# Side-chain edits in a nanobody designed against SUMO

The target was small ubiquitin-related modifier (SUMO) from Brassicaceae.

Target sequence: MVSSSTTISVSCAPKKSRSRTPQKKITVKVKTQQGGEEDVYKIGYGTHMSRLMEAYCNNRNLEEGTVRFIFGKKQLKPRSTPAQLRMEEGDVIDIVTDQDGA

Starting nanobody, numbered sequentially rather than by an antibody scheme: QLQLQESGPGLVKPSETLSLTCTVSGGSVSDKRTIWGWIRQPPGKGLEWIGHINGWDIITYNPSLENRVTISVDTSKNQFSLKLSSVTAADTAVYYCARGAAGTGEFDHRGQGTLVTVSS

A model of the two together, with the target as the first chain:
């Protein structure tokens, strides 16, 4: 589990053409329905949520179509940004899997 | 022939920011199929994952480090960096930069490591 704190089972973009001025970033937590560990991300205020969804699935080795992301009472729209959603530091996104879709 | 080389100060004062750079050769930090990250090994302890950054500048990090971690990429120099703020003696460790494939959640290459000591 805290998998990442043991041996490196080493574990390990659009093309970023240049180092950029840091955009404002916020911490967003992604919580599974199983009540397991929260994944923690820093994401730019202008970054599309589709990128966070992709990052989560990649980090967890999941297929993107197998999970849904809920913020508040609504499924996140891929083109939404933290700014548009008026997210605040430490806000939580909930994960719903297909096995829970019934 | 991917090679990763850590660089940066070996001594950092408490409460300051630890700053390391990884220079990549034999590969590209721009490769969006990859993640670039940092791990460390405190004296006498096992390896601890610090965090990684993907091609969209989304940082995923070890929750035990909270908001102290910043990872960035400089494509013009083919480098990526770690900043760890507000350090204490507990942050003394050998630090390694590392690369992994997106989608696996694991690193498959790392550098030789550099010791960073946090001390007055």
């Amino acid at each position: 589990m805290v998998s990442s704190s043991t041996t490196i089972s080493v574990s390990c973009a659009p093309k970023k053409s240049r180092s950029r001025t840091p955009q404002k970033k916020i911490t967003v937590k992604v919580k599974t329905q199983q009540g397991g560990e929260e994944d923690v991300y820093k994401i730019g205020y202008g970054t599309h949520m589709s990128r966070l969804m992709e990052a989560y699935c990649n980090n967890r080795n999941l297929e993107e179509g197998t999970v849904r992301f809920i913020f508040g009472k609504k499924q996140l729209k891929p083109r939404s940004t933290p700014a548009q959603l008026r997210m605040e530091e430490g806000d939580v996104i909930d994960i719903v899997t297909d096995q829970d879709g019934a | 022939q991917l090679q990763l080389q850590e660089s940066g100060p070996g001594l950092v004062k408490p409460s300051e920011t630890l700053s390391l750079t990884c220079t990549v050769s034999g590969g590209s930090v721009s490769d969006k199929r990859t993640i670039w990250g940092w791990i460390r090994q405190p004296p006498g302890k096992g390896l601890e994952w610090i965090g990684h950054i993907n091609g969209w500048d989304i940082i995923t990090y070890n929750p035990s480090l909270e908001n102290r971690v910043t990872i960035s990429v400089d494509t013009s120099k083919n480098q990526f960096s770690l900043k760890l703020s507000s350090v204490t003696a507990a942050d003394t460790a050998v630090y390694y930069c590392a690369r992994g494939a997106a989608g696996t959640g694991e690193f498959d290459h790392r550098g030789q490591g550099t010791l960073v000591t946090v001390s007055s």

Every structure and binding effect described here was computed, not measured.

## The CDR loops and the target's helix

Trial 1 made the edit I58L in CDR2, where the binder's Ile58 rested against the target's strand residues Tyr41 and Ile43 and helix residues Arg51 and Ala55. The predicted outcome for engagement of the target was a large loss, so the starting design remained the template, the best design so far and the basis for the next edit. The variant could not be placed reliably on the target. Leucine is as large as isoleucine but branches farther from the backbone, which suggested that shape mattered here as well as hydrophobicity.

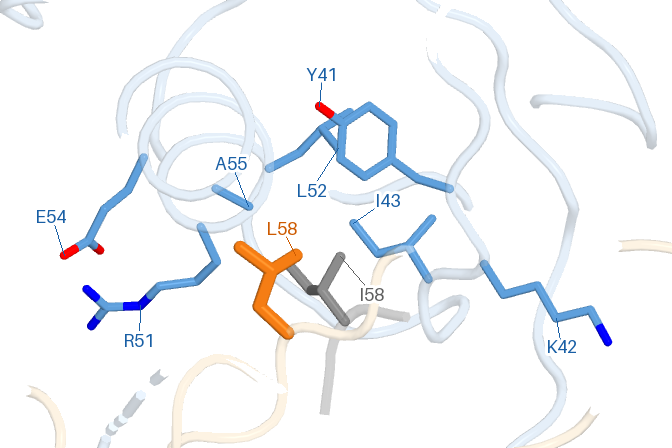
I58L is overlaid on the template's pose, with the old side chain in gray, the new one in orange, and target residues including Tyr41, Ile43, Arg51 and Ala55 in blue. Only one of the repeated predictions is pictured each time, with dashes for its possible hydrogen bonds; the description keeps to bonds found in a majority of the models.

Trial 2 introduced K32N in CDR1, replacing a lysine that had no lasting contact with the target. The variant's predicted affinity decreased sharply, and the template stood. No dependable binding geometry emerged, and the contacts did not explain the loss.

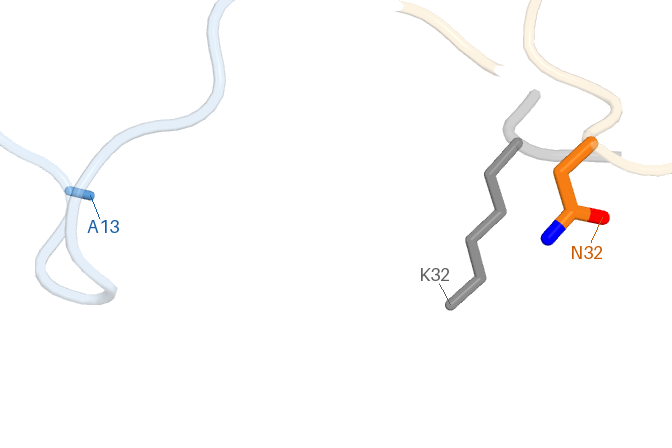
K32N is shown with the target's Ala13.

Trial 3 placed G103K in CDR3, where Gly103 only grazed the target's Asn58 and Asn61. When binding was modelled, the result was a gain over the template, and the edit was carried forward. Lys103 just brushed Asn58 on the target's helix, while the nanobody settled into a different position. Lysine restricts the backbone more than glycine does, so the benefit may have come from loop shape or from that repositioning.

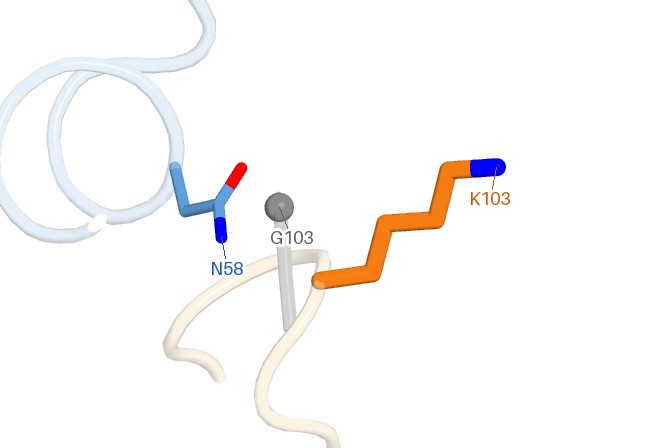
G103K is shown beside the target's Asn58.

Trial 4 tested W56D in CDR2, where Trp56 lay against the target's Arg51. The computed outcome for engagement was a large loss, and the tryptophan was kept. The variant had no well-defined bound arrangement. Aspartate can pair with arginine, but it probably could not replace the broad ring surface along which an arginine side chain can lie.

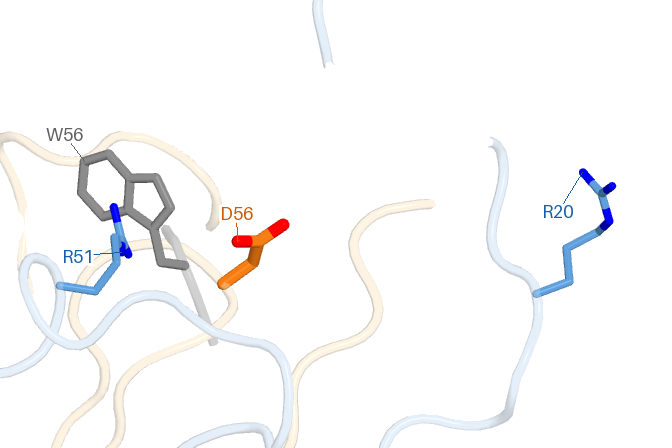
W56D is shown with the target's Arg20 and Arg51.

Trial 5 made A102N in CDR3, where the backbone of Ala102 formed a hydrogen bond with the target's Asn58. The variant's expected affinity was roughly maintained, and the template did not change. Asn102 lost the bond and touched that target residue only lightly, suggesting that the bond was either worth little or compensated for.

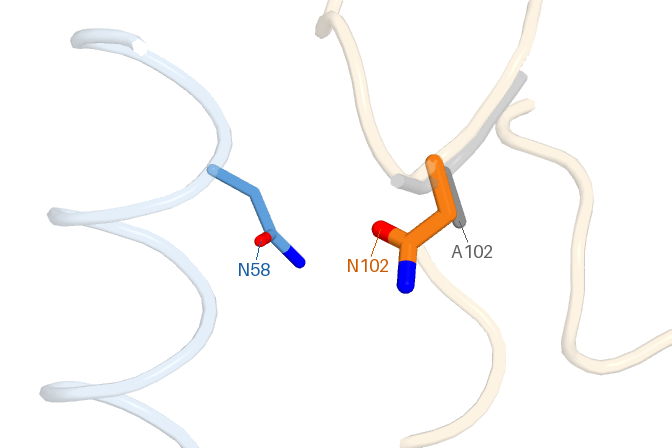
A102N is shown next to the target's Asn58.

## Contacts along the strand and the helix

Trial 6 introduced Y61R in CDR2. The binder's Tyr61 made a backbone-to-backbone hydrogen bond with the target's Val40 and leaned on both Val40 and Lys42. Modelled binding showed a large loss relative to the template, which was retained. No trustworthy placement was found for the variant. Arginine has the same backbone groups, so the side chain was the likely cause: it removed an aromatic surface and brought positive charge near the target's Lys42.

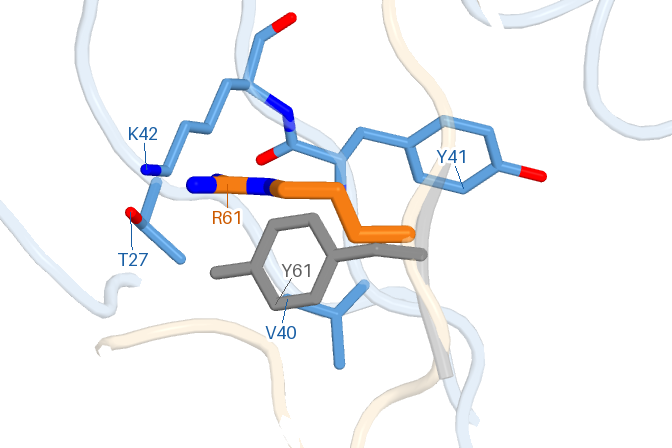
Y61R is overlaid on the template's pose, with the target's Thr27, Val40, Tyr41 and Lys42.

Trial 7 tested A102S, again replacing the CDR3 alanine whose backbone bonded to the target's Asn58. The predicted outcome for engagement was essentially no change, so alanine stayed. Ser102 preserved the backbone hydrogen bond. Since serine and asparagine fared alike, with and without that bond, this position appeared to contribute little.

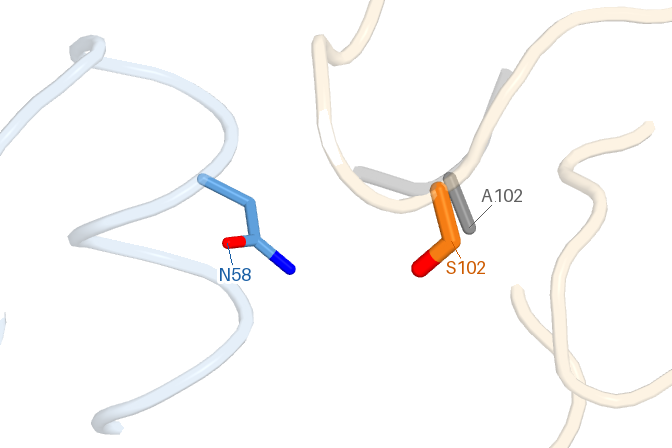
A102S is shown with the target's Asn58.

Trial 8 made I58G in CDR2. In the current template, the binder's Ile58 sat against the target's Tyr41, Ile43 and Arg51. The variant's computed affinity decreased steeply, and the edit was dropped. Its position on the target was uncertain. Glycine presumably emptied the space between strand and helix and loosened the loop. Together with I58L, this pointed to a need for both the bulk and the shape of isoleucine.

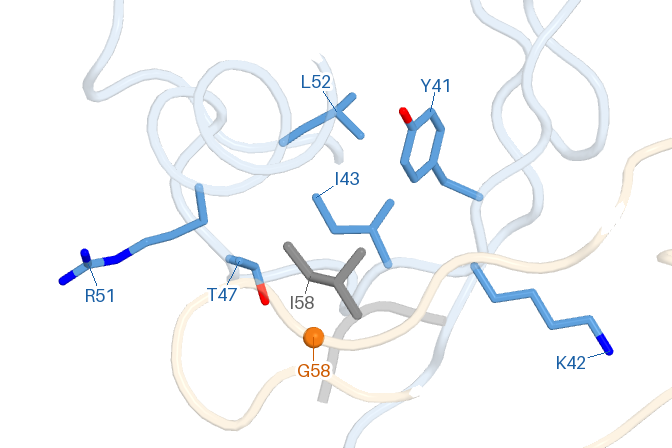
I58G is overlaid on the template's pose, with target residues including Tyr41, Ile43 and Arg51.

## CDR2, the target's basic residues and neighboring CDR1

Trial 9 introduced G55S in CDR2, at a glycine with no persistent target contact. When binding was modelled, the result was a gain, and this variant became the template. Ser55 made glancing contact with Arg20 in a target loop, while the hydrogen bond from the binder's His52 to the target's Asn59 disappeared. These contacts hardly accounted for the gain, although serine may have steadied the turn leading into the binder's Trp56 and Asp57.

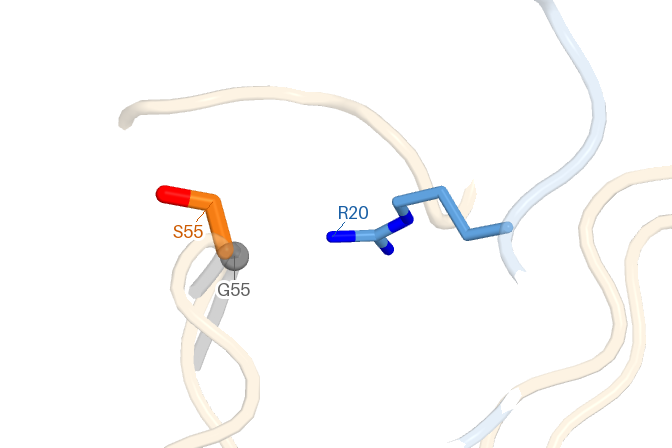
G55S is shown with the target's Arg20.

Trial 10 tested D57W in CDR2. The template's Asp57 formed a salt bridge with the target's Arg20, and its backbone was hydrogen-bonded to the target's Lys25. The predicted outcome for engagement was a large loss, leaving the template unchanged. No reliable complex was obtained. Tryptophan removed a negative charge beside basic target residues and also added considerable bulk, so this trial alone could not separate the two explanations.

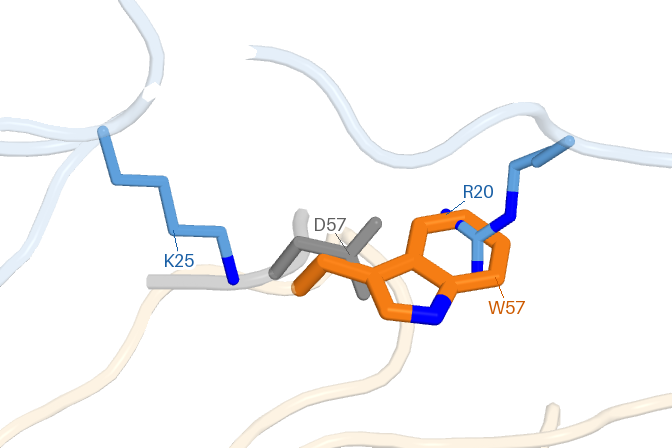
D57W is overlaid on the template's pose, with the target's Arg20 and Lys25.

Trial 11 made D57G, removing the side chain that paired with the target's Arg20. The variant's expected affinity decreased greatly, and aspartate was retained. The bound geometry was again unresolved. With both the largest and the smallest residue faring badly, loss of the acidic group became a likelier explanation than crowding.

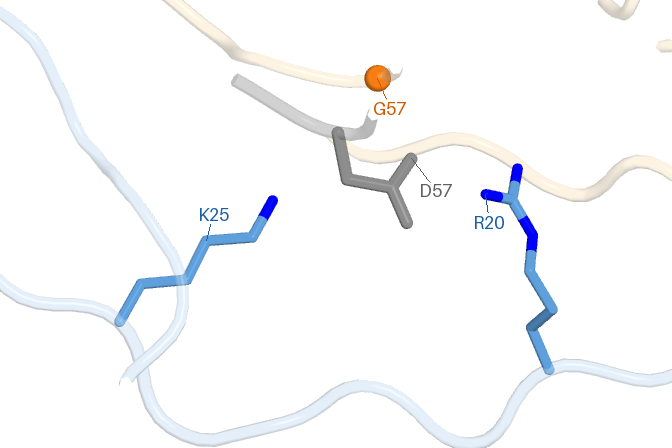
D57G is overlaid on the template's pose, beside the target's Arg20 and Lys25.

Trial 12 placed T34V in CDR1, where Thr34 made no sustained contact with the target. Modelled binding was about on a par with the template, and the edit was not adopted. Val34 likewise formed no stable contact. Exchanging a hydroxyl for a methyl group preserved the branched shape and probably changed little that the target could sense.

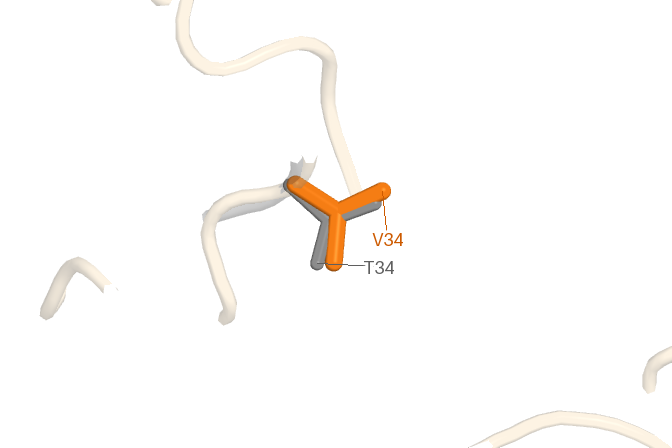
T34V is shown with no target residue close enough to be drawn.

Trial 13 introduced W56E, replacing the CDR2 tryptophan that rested on the target's Arg51. The computed outcome for engagement was a large loss, so Trp56 stayed. In a shifted complex, Glu56 still lay against Arg51 and even formed a salt bridge with it. Both acidic replacements had now fared far worse than tryptophan. A likely reason was that an exposed ion pair, which competes with water, returned less than a large aromatic surface did.

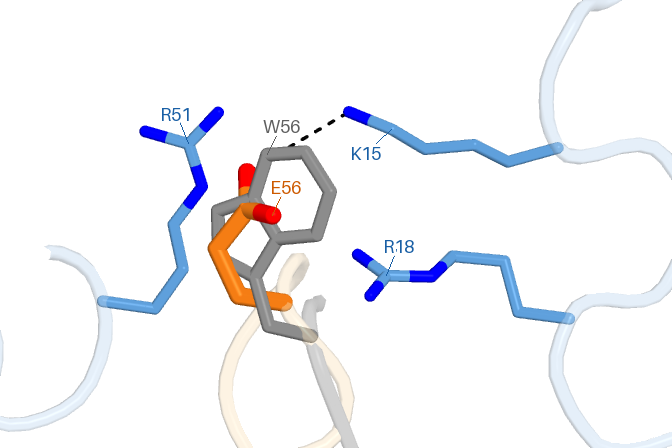
W56E is shown with the target's Lys15, Arg18 and Arg51.

Trial 14 tested D57Q at the CDR2 aspartate that engaged the target's Arg20 and Lys25. The variant's predicted affinity decreased sharply, and the template was kept. No convincing bound position emerged. Glutamine can form hydrogen bonds, but it is neutral and longer than aspartate. All three replacements had removed the negative charge, making it the simplest explanation, though aspartate's short reach may also have mattered.

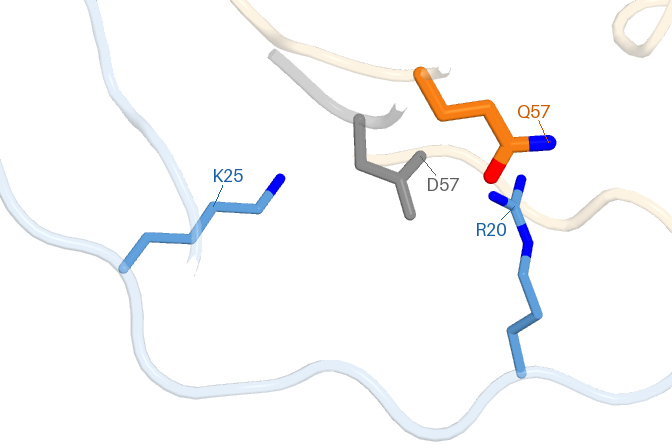
D57Q is overlaid on the template's pose, near the target's Arg20 and Lys25.

## CDR3 and the target's Asn58

Trial 15 made T104G in CDR3, where Thr104 only skimmed the target's Asn58 and Asn59. When binding was modelled, the result was a gain over the template, and the edit was carried forward. Gly104 formed a backbone-to-backbone hydrogen bond with the target's Asn58, and the binder's Lys103 now nestled against that same residue. The binder's His52 regained its bond to the target's Asn59, and the binder's Ile58 again reached the target's Ala55. Glycine's small size and backbone freedom probably let CDR3 approach the helix more closely.

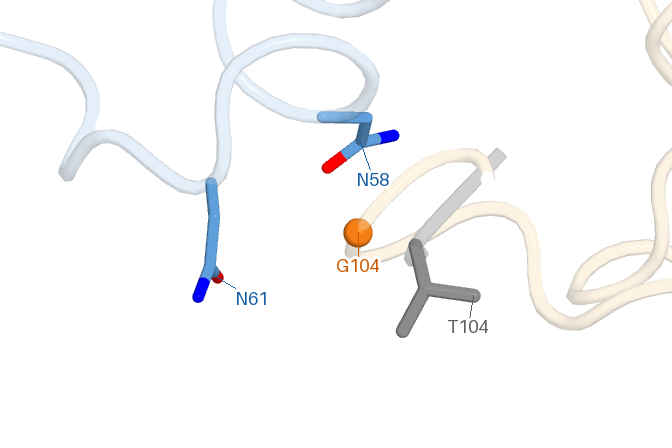
T104G is shown with the target's Asn58 and Asn61.

Trial 16 introduced G105Y in CDR3, at a glycine in faint contact with the target's Asn58 and Asn59. The predicted outcome for engagement was a loss, and the template stood. Tyr105 found no consistent partner, although the binder's Ile58 gained contact with the target's Leu52. The ring may have disturbed the loop's fit without contributing an interaction of its own.

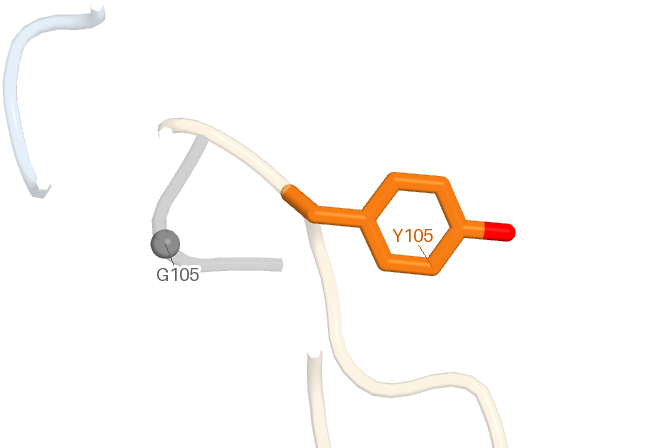
G105Y is shown with the template overlaid on the variant's pose and no target residue near enough to be drawn.

## The interface as a whole

The best design combined G55S, G103K and T104G. Its predicted binding was far better than that of the starting nanobody, and its interface was modelled with confidence.

Best design: QLQLQESGPGLVKPSETLSLTCTVSGGSVSDKRTIWGWIRQPPGKGLEWIGHINSWDIITYNPSLENRVTISVDTSKNQFSLKLSSVTAADTAVYYCARGAAKGGEFDHRGQGTLVTVSS

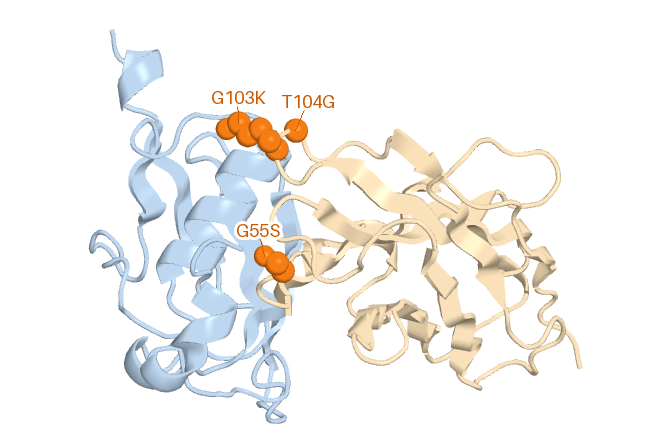
The whole complex is shown with the target in pale blue, the binder in pale orange, and the G55S, G103K and T104G positions as orange spheres.

The predictions favored an interface carried by CDR2. The binder's Ile59 and Tyr61 paired backbone to backbone with the target's Lys42 and Val40, while the binder's His52 and Thr60 bonded to the target's Asn59. The nanobody framework extended this surface: Pro63 met the target's Val40, Asn67 bonded to its Thr27, Lys42 and Glu89, and the Val69 backbone bonded to its Lys42. Of these binder residues, only Tyr61 was tested by an edit.

The favored binder side chains were isoleucine at 58 between strand and helix, tryptophan at 56 against the target's Arg51, aspartate at 57 beside its Arg20, and tyrosine at 61 over its Val40 and Lys42. Around that core, the predictions preferred serine at 55, lysine at 103, and glycines at 104 and 105 near the helix, while 34 and 102 tolerated the modest changes tried. They argued against replacing the binder's Lys32 with asparagine, reshaping Ile58, neutralizing Asp57, adding a bulky ring at 105, or trading the aromatic residues at 56 and 61 for charged ones, even where a new salt bridge could form.